The target is the Activator of Hsp90 ATPase homologue 1/2-like C-terminal domain-containing protein from Sphingobium.

Target sequence: MYRAFLDAEMMANWRAPEGMTAQVSDFRPQACGGYRMVLHYDDQRNEAFGKSGPGKDAVEVRFAQMLPEEKIVEEVRFVSDDPAFAGVMTLVTTFEKDRDGTRVTFSAHDVPEGISAADHALGMAQSLLNLARLTE

Starting antibody Fv, numbered sequentially along each chain: VH: EVQLVESGGGLVQPGGSLRLSCAASGFTFINYFMHWVRQAPGKGLEWVAVIQTLIDHIAYADSVKGRFTISADTSKNTAYLQMNSLRAEDTAVYYCARGFGYSGSTIGYWGQGTLVTVSS VL: DIQMTQSPSSLSASVGDRVTITCRASQDILKYLAWYQQKPGKAPKLLIYSASSLQSGVPSRFSGSGSGTDFTLTISSLQPEDFATYYCQQGKSDVLTFGQGTKVEIK

Predicted structure:
């Protein structure tokens, strides 16, 4: 599961919540590296939910911490003129081994006020399901 | 095509119980917020409860908290509203509703409604 | 709970008139505001979401504006099929609330 953060194509495939498609660019998978990601809403009926313009969410991500097989800390900034999406959101991913697999936990801190907590939780849960499918 | 079909409405005495069902089809049930919204005869809309099963999210209006329980059976694509300790002011048409997109903030689709009458 | 206050409670207007309905939230709800249309005997129908975004299939004579606490639904040229009750609804909190409704009648 940790390896899914080290490959831009894998990241684009699992990171997008249900109903979105991701494009990842400028991918540098190490501490102090980062990437850019654009999420496109697949259904035109959802275009107004775009945080960076119609039908899209664009983010710039910095890998603040990468501890192999243990922890990844991402500092996420939305590319948006809307002050409701201002600031740096911190995403913390932890990997813990159990008897038969790896427990992956996503947590978010400093979520912009323009993002519903329940909606964000749903998006993270959808991304986690996609990650689980990649691990066989 | 999104379809929401409510059932289980009827006449019940004050203090009684009733269970409403909402059979859903045309979408992936676990990806959406499901709501109950009611409308007393000749009155406005009142939101009652929401459930999102993937994240175990449930909330209630203060007017029903402690008396009503929202639940779902994902294997049957069905949401439920268990209504206990019913009062005359609970008399309404009860709509099942689905979120607009993957959001819990806005309602996109509504069923036809089922009438609940609480009367002696 | 966030209280939503609509104004007016009812209005009469002629076909072709510009109609304006207002909605005020008891606290800042950013743009978490939707507008619904309900005709007698029917379930409500979504018109506007995120304060100003027009739902697919809704005529362009409908528009929404506002953010924070003050919101407006406008019908630029009222048509006979626009006879209905209109509701605003906030979705900022986990507990959704509707305005009391505005009944639009044609003279």
């Amino acid at each position: 599961m940790y390896r899914a953060f080290l490959d831009a194509e894998m990241m684009a495939n699992w990171r997008a919540p249900e109903g979105m498609t991701a494009q990842v660019s400028d991918f540098r998978p190490q501490a102090c590296g980062g990437y850019r990601m654009v999420l496109h809403y697949d259904d035109q009926r959802n275009e107004a939910f775009g945080k960076s313009g119609p039908g899209k969410d664009a983010v710039e991500v910095r890998f603040a911490q990468m501890l192999p097989e243990e922890k990844i800390v991402e500092e996420v900034r939305f590319v948006s003129d809307d002050p409701a999406f201002a600031g740096v959101m911190t995403l913390v991913t932890t990997f813990e081994k159990d008897r038969d697999g790896t427990r992956v936990t996503f947590s978010a801190h400093d979520v912009p006020e323009g993002i519903s907590a329940a909606d964000h939780a749903l998006g993270m849960a959808q991304s986690l399901l996609n990650l689980a499918r990649l691990t066989e | 095509e999104v379809q929401l079909v409510e059932s289980g409405g009827g006449l019940v005495q004050p203090g009684g119980s009733l269970r409403l069902s909402c059979a859903a089809s045309g979408f992936t049930f676990i990806n959406y917020f499901m709501h109950w919204v009611r409308q007393a005869p000749g009155k406005g809309l009142e939101w009652v409860a929401v459930i999102q099963t993937l994240i175990d999210h449930i909330a209630y209006a203060d007017s029903v908290k402690g008396r009503f329980t929202i639940s779902a059976d994902t294997s049957k694509n069905t949401a439920y509203l268990q209504m206990n300790s019913l009062r005359a002011e609970d008399t309404a048409v009860y709509y099942c509703a689905r979120g607009f997109g993957y959001s819990g903030s806005t309602i996109g689709y509504w069923g036809q409604g089922t009438l609940v009458t609480v009367s002696s | 709970d966030i209280q939503m206050t609509q104004s007016p409670s009812s209005l009469s207007a002629s076909v072709g008139d510009r109609v304006t309905i207002t909605c005020r939230a008891s606290q800042d709800i950013l743009k978490y505001l939707a507008w619904y249309q309900q005709k007698p005997g029917k379930a409500p129908k979504l018109l506007i979401y995120s304060a100003s975004s027009l739902q697919s299939g809704v005529p362009s004579r409908f528009s929404g504006s506002g953010s924070g606490t003050d919101f407006t639904l406008t019908i630029s040229s009222l048509q006979p099929e626009d006879f209905a009750t209109y509701y605003c609804q906030q979705g900022k909190s986990d507990v959704l609330t509707f305005g009391q409704g505005t009944k639009v009648e044609i003279k």

None of these binders has been made or tested, so every structure and outcome is a computed prediction.

## Heavy F100N

Is it true that heavy F100N changes binding very little compared with the starting design, our template? It is: predicted binding stays about the same. In CDR-H3, Phe100 rests against target Phe49, while asparagine finds no lasting partner. That aromatic contact appears dispensable, but with nothing gained, the template stays.

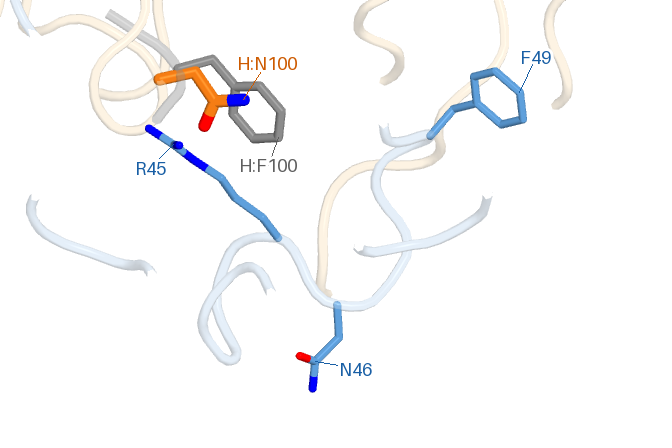
Heavy F100N, with the old side chain gray, the new one orange, and target Arg45, Asn46 and Phe49 blue. Dashes in these pictures mark polar contacts in a single prediction; the text follows the consensus of the predictions, so the two can differ.

## Heavy H57F

What does heavy H57F do to binding strength? Predicted strength increases. His57 in CDR-H2 only grazes target Ala118, whereas phenylalanine packs against this helix residue, probably offering its methyl group a better nonpolar partner. Elsewhere, heavy Thr28 gains a hydrogen bond to target Glu18, heavy Tyr102 shifts its packing from Glu18 to Pro17, and light Tyr32 settles against target Gly114. This mutant becomes the template.

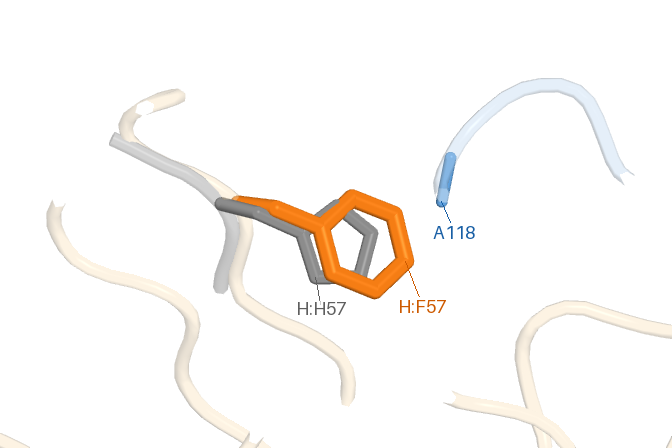
Heavy H57F beside target Ala118.

## Heavy Y102Q

Could heavy Y102Q give the binder a tighter hold? No, the modelled hold is looser. Tyr102 in CDR-H3 lies against target Pro17 and Gln126 and hydrogen-bonds to the Glu18 backbone. Glutamine keeps that bond and adds one to Gln126, but leaves Pro17, and heavy Thr28 loses its bond to Glu18. Polar contacts seem a poor substitute for the ring's packing.

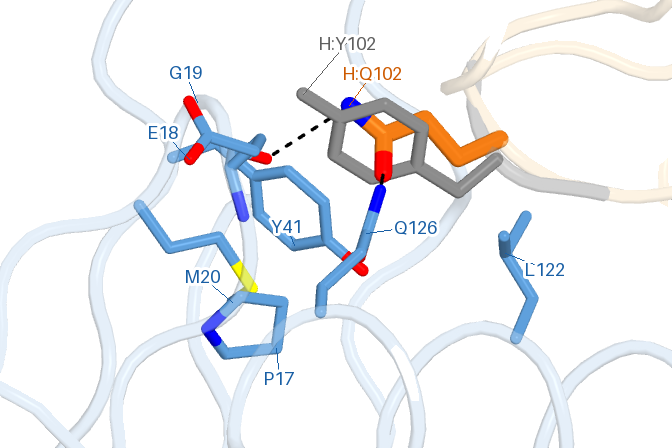
Heavy Y102Q with target Pro17, Glu18 and Gln126.

## Light S53N

Does light S53N leave binding much as it is? Yes, the prediction hardly moves. Neither serine nor asparagine at this CDR-L2 position keeps in contact with the target, which probably explains the indifference. The template retains serine.

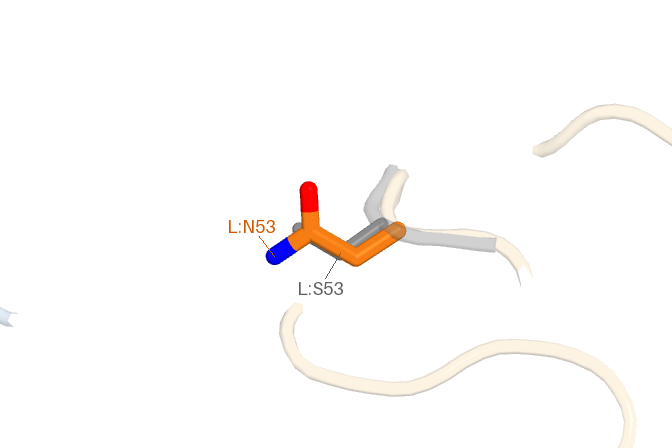
Light S53N, with no target residue near enough to draw.

## Heavy Y102F

How does heavy Y102F affect binding strength? Computed strength decreases. The ring still meets target Pro17 and Gln126, but without the hydroxyl, the hydrogen bond to the Glu18 backbone disappears. Taken with the glutamine mutant, this suggests that the site needs both the ring and the bond.

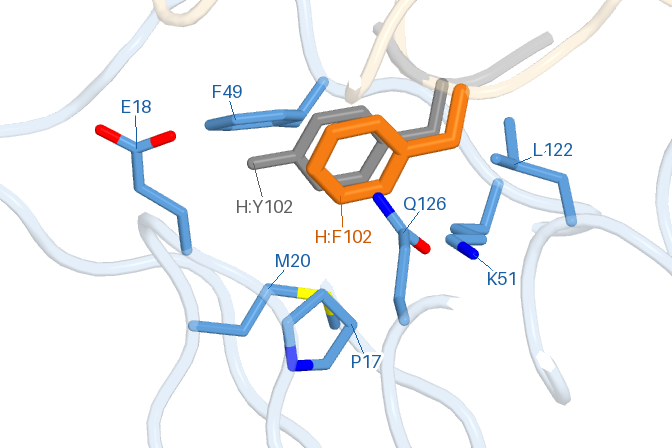
Heavy Y102F among target Pro17, Glu18, Met20 and Gln126.

## Light L30T

Might light L30T tighten the grip? No, it is predicted to loosen it. Leu30 in CDR-L1 leans on Glu113 in a target loop, and the shorter threonine apparently cannot reach it reliably. Light Ser56 also loses its packing against target Arg45, so the cost may not be entirely local.

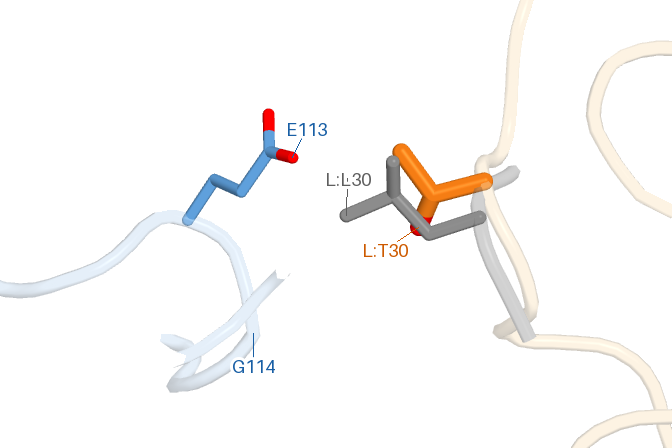
Light L30T near target Glu113 and Gly114.

## Light L96H

Is it fair to say that light L96H makes little difference? Yes, expected binding is similar, and the template stands. Neither side chain at this CDR-L3 position steadily engages the target. Heavy Ser103 does lose its hydrogen bond to target Asp119, with no evident penalty.

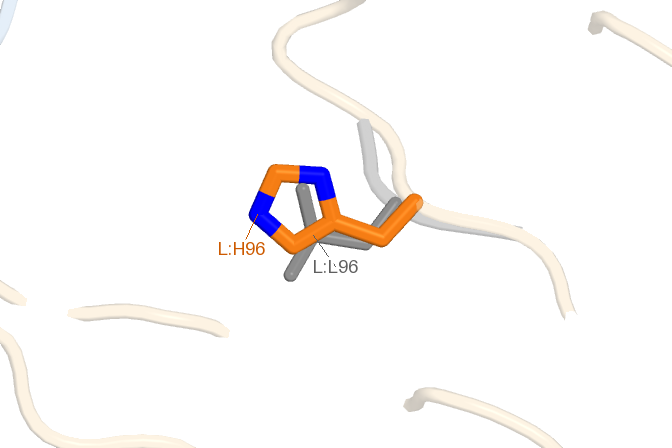
Light L96H, with no target residue close enough to show.

## Heavy F100R

What is the impact of heavy F100R? Predicted binding weakens. In the current template, Phe100 only brushes target Phe49. Arginine reaches target Glu47 and bonds to the Glu18 backbone, but heavy Tyr102 loses its own bond there and its packing on Gln126, while heavy Ser103 lets go of target Asp119. Since asparagine is tolerated here, the likely trouble is that the long, charged arginine disturbs its neighbours.

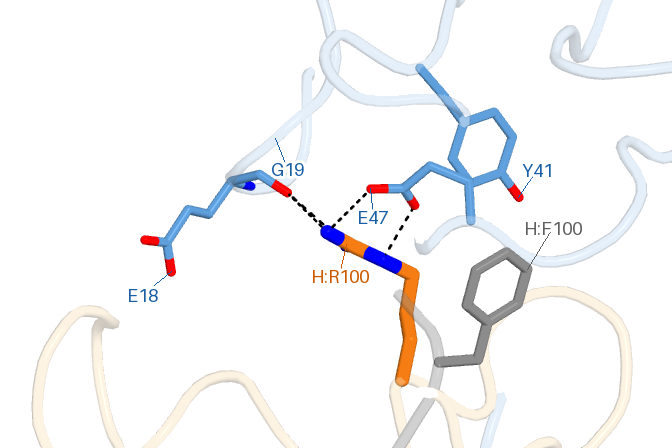
Heavy F100R near target Glu18 and Glu47, with the old binder laid onto the new pose.

## Heavy F57L

Could heavy F57L strengthen the hold? No, the modelled hold stays similar. Leucine covers target Ala118 as phenylalanine does, although light Tyr32 no longer packs against target Gly114. Nonpolar bulk therefore seems to matter more here than aromaticity. The template keeps phenylalanine.

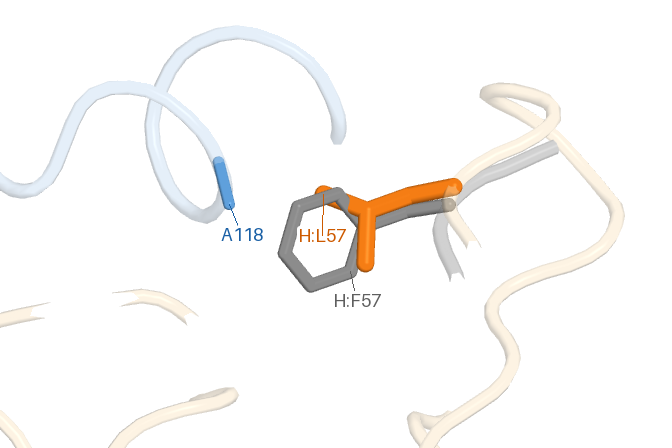
Heavy F57L beside target Ala118.

## Heavy Y102W

Is it true that heavy Y102W changes binding very little? No, predicted binding deteriorates sharply. Tryptophan lies against target Glu18 and Met20, giving up Pro17, Gln126 and the backbone hydrogen bond. The larger ring apparently cannot sit as tyrosine does, so it forfeits both features, where glutamine and phenylalanine each preserve one.

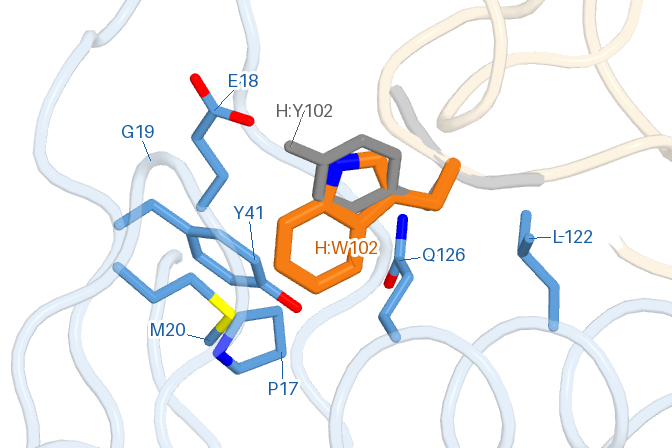
Heavy Y102W with target Pro17, Glu18, Met20 and Gln126.

## Heavy F33Y

What happens to binding strength with heavy F33Y? Computed strength is essentially unaffected, and the mutation is not kept. Tyrosine preserves this CDR-H1 residue's packing on target Ala118 and Leu122 and adds hydrogen bonds to the Ala118 backbone and to Asp119. However, heavy Ser103 loses its bond to Asp119. The new bonds may merely repay that loss and the cost of taking a hydroxyl out of water.

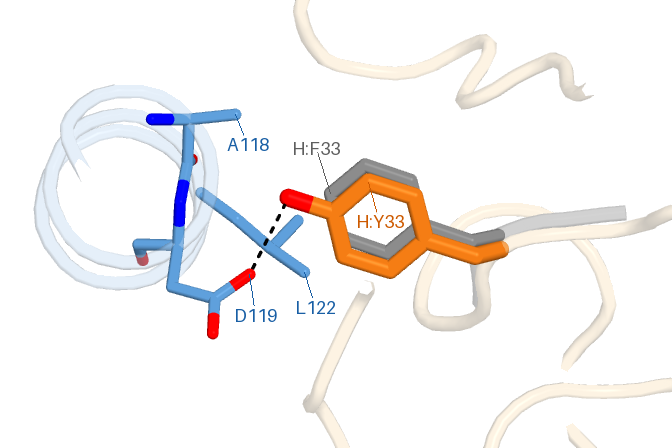
Heavy F33Y with target Ala118, Asp119 and Leu122.

## Heavy S103I

Can heavy S103I give a firmer grip? No, the predicted grip is weaker. This CDR-H3 position trades its hydrogen bond to target Asp119 for packing on Phe49, and heavy Tyr102 moves from target Pro17 and Gln126 to Tyr41. Other mutants lose the serine's bond harmlessly, so displacement of Tyr102 by the bulkier isoleucine is the likelier cause.

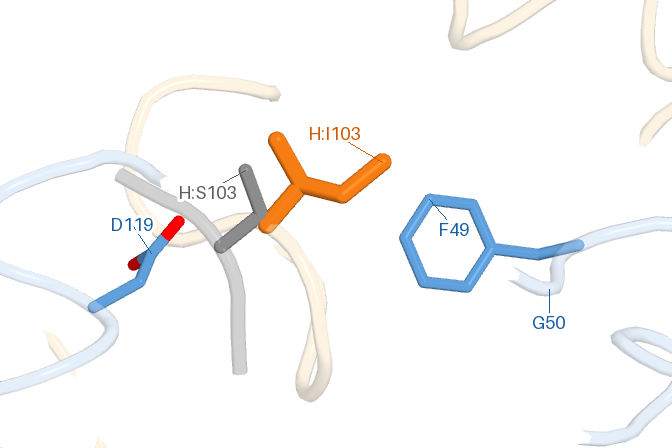
Heavy S103I near target Phe49, Gly50 and Asp119.

## Heavy G104Y

Does binding stay about level with heavy G104Y? No, it is predicted to fall steeply. The backbone hydrogen bond to target Asp119 survives, and the new ring touches Ala118. Yet heavy Tyr102 slips from target Pro17 and Gln126 onto Glu18, and heavy Thr28 loses its bond to Glu18. Glycine's small size and flexibility may be what lets CDR-H3 seat properly.

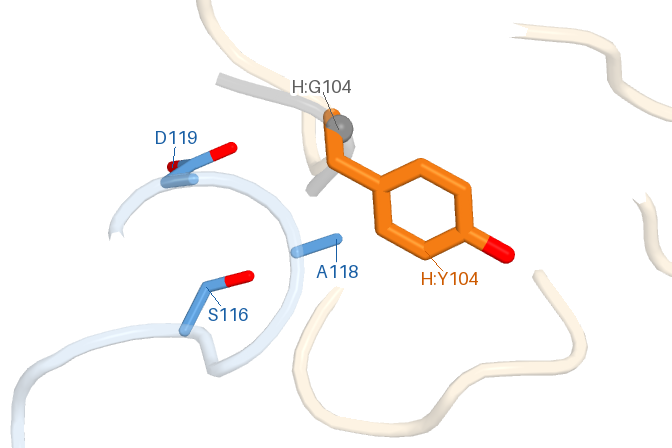
Heavy G104Y with target Ser116, Ala118 and Asp119.

## Light Y32F

How does binding strength respond to light Y32F? Predicted strength increases, and this mutant becomes the template. Tyr32 in CDR-L1 packs against target Gly114 and hydrogen-bonds to the backbones of Gly114 and Ser116. Phenylalanine gives up those bonds and packs against both residues, while light Ser56 loses contact with target Arg45. Perhaps a plain ring fits this loop more snugly, with no hydroxyl to accommodate.

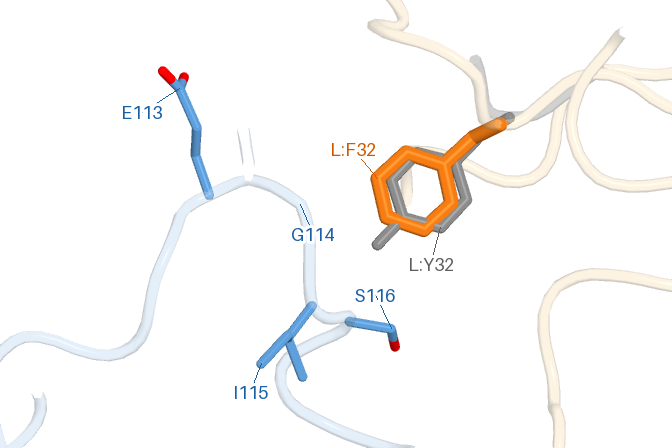
Light Y32F beside target Glu113, Gly114, Ile115 and Ser116.

## Heavy Q52M

Could heavy Q52M secure a tighter hold? No, the expected hold is far looser. Gln52 in CDR-H2 rests on target Leu122. Methionine might seem a natural partner for leucine, but the mutant cannot be placed reliably on the target, so contacts cannot explain the loss.

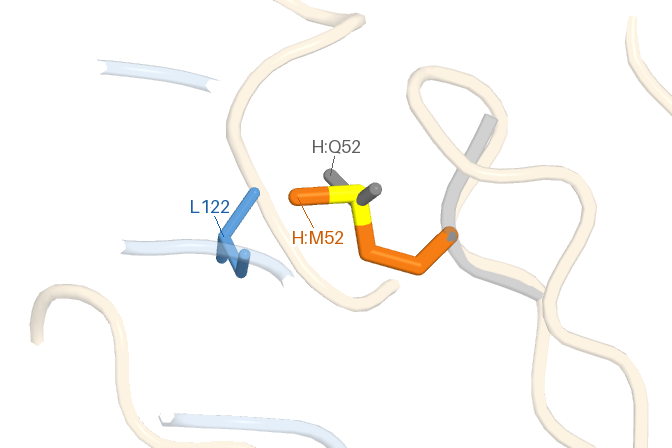
Heavy Q52M near target Leu122, with the mutant laid onto the template's pose.

## What the target wants

The best design carries heavy H57F + light Y32F and is predicted to bind far better than the starting antibody.

Final sequence: VH: EVQLVESGGGLVQPGGSLRLSCAASGFTFINYFMHWVRQAPGKGLEWVAVIQTLIDFIAYADSVKGRFTISADTSKNTAYLQMNSLRAEDTAVYYCARGFGYSGSTIGYWGQGTLVTVSS VL: DIQMTQSPSSLSASVGDRVTITCRASQDILKFLAWYQQKPGKAPKLLIYSASSLQSGVPSRFSGSGSGTDFTLTISSLQPEDFATYYCQQGKSDVLTFGQGTKVEIK

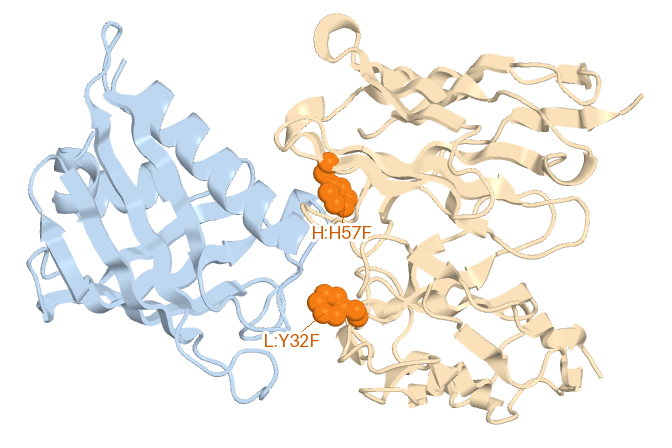
The final complex, with the target pale blue, the binder pale orange, and heavy Phe57 and light Phe32 as orange spheres.

The predictions favor nonpolar cover over the target helix bearing Ala118 and Leu122. Heavy Phe33, Leu54, Ile55 and Phe57 supply it, with leucine about as good at 57 and tyrosine at 33. Beside them, heavy Gln52 is preferred to methionine. At the target loop from Glu113 to Ser116, they favor leucine's reach at light 30 and a ring without a hydroxyl at light 32.

In the heavy chain's CDR-H3, they favor tyrosine at 102, for both its packing and its bond to the target's Glu18 backbone, followed by small Ser103 and Gly104. Heavy 100 tolerates asparagine, but arginine there is best avoided, as is bulk at 103 or 104: each gains a contact of its own, unsettles Tyr102, and is predicted to weaken binding.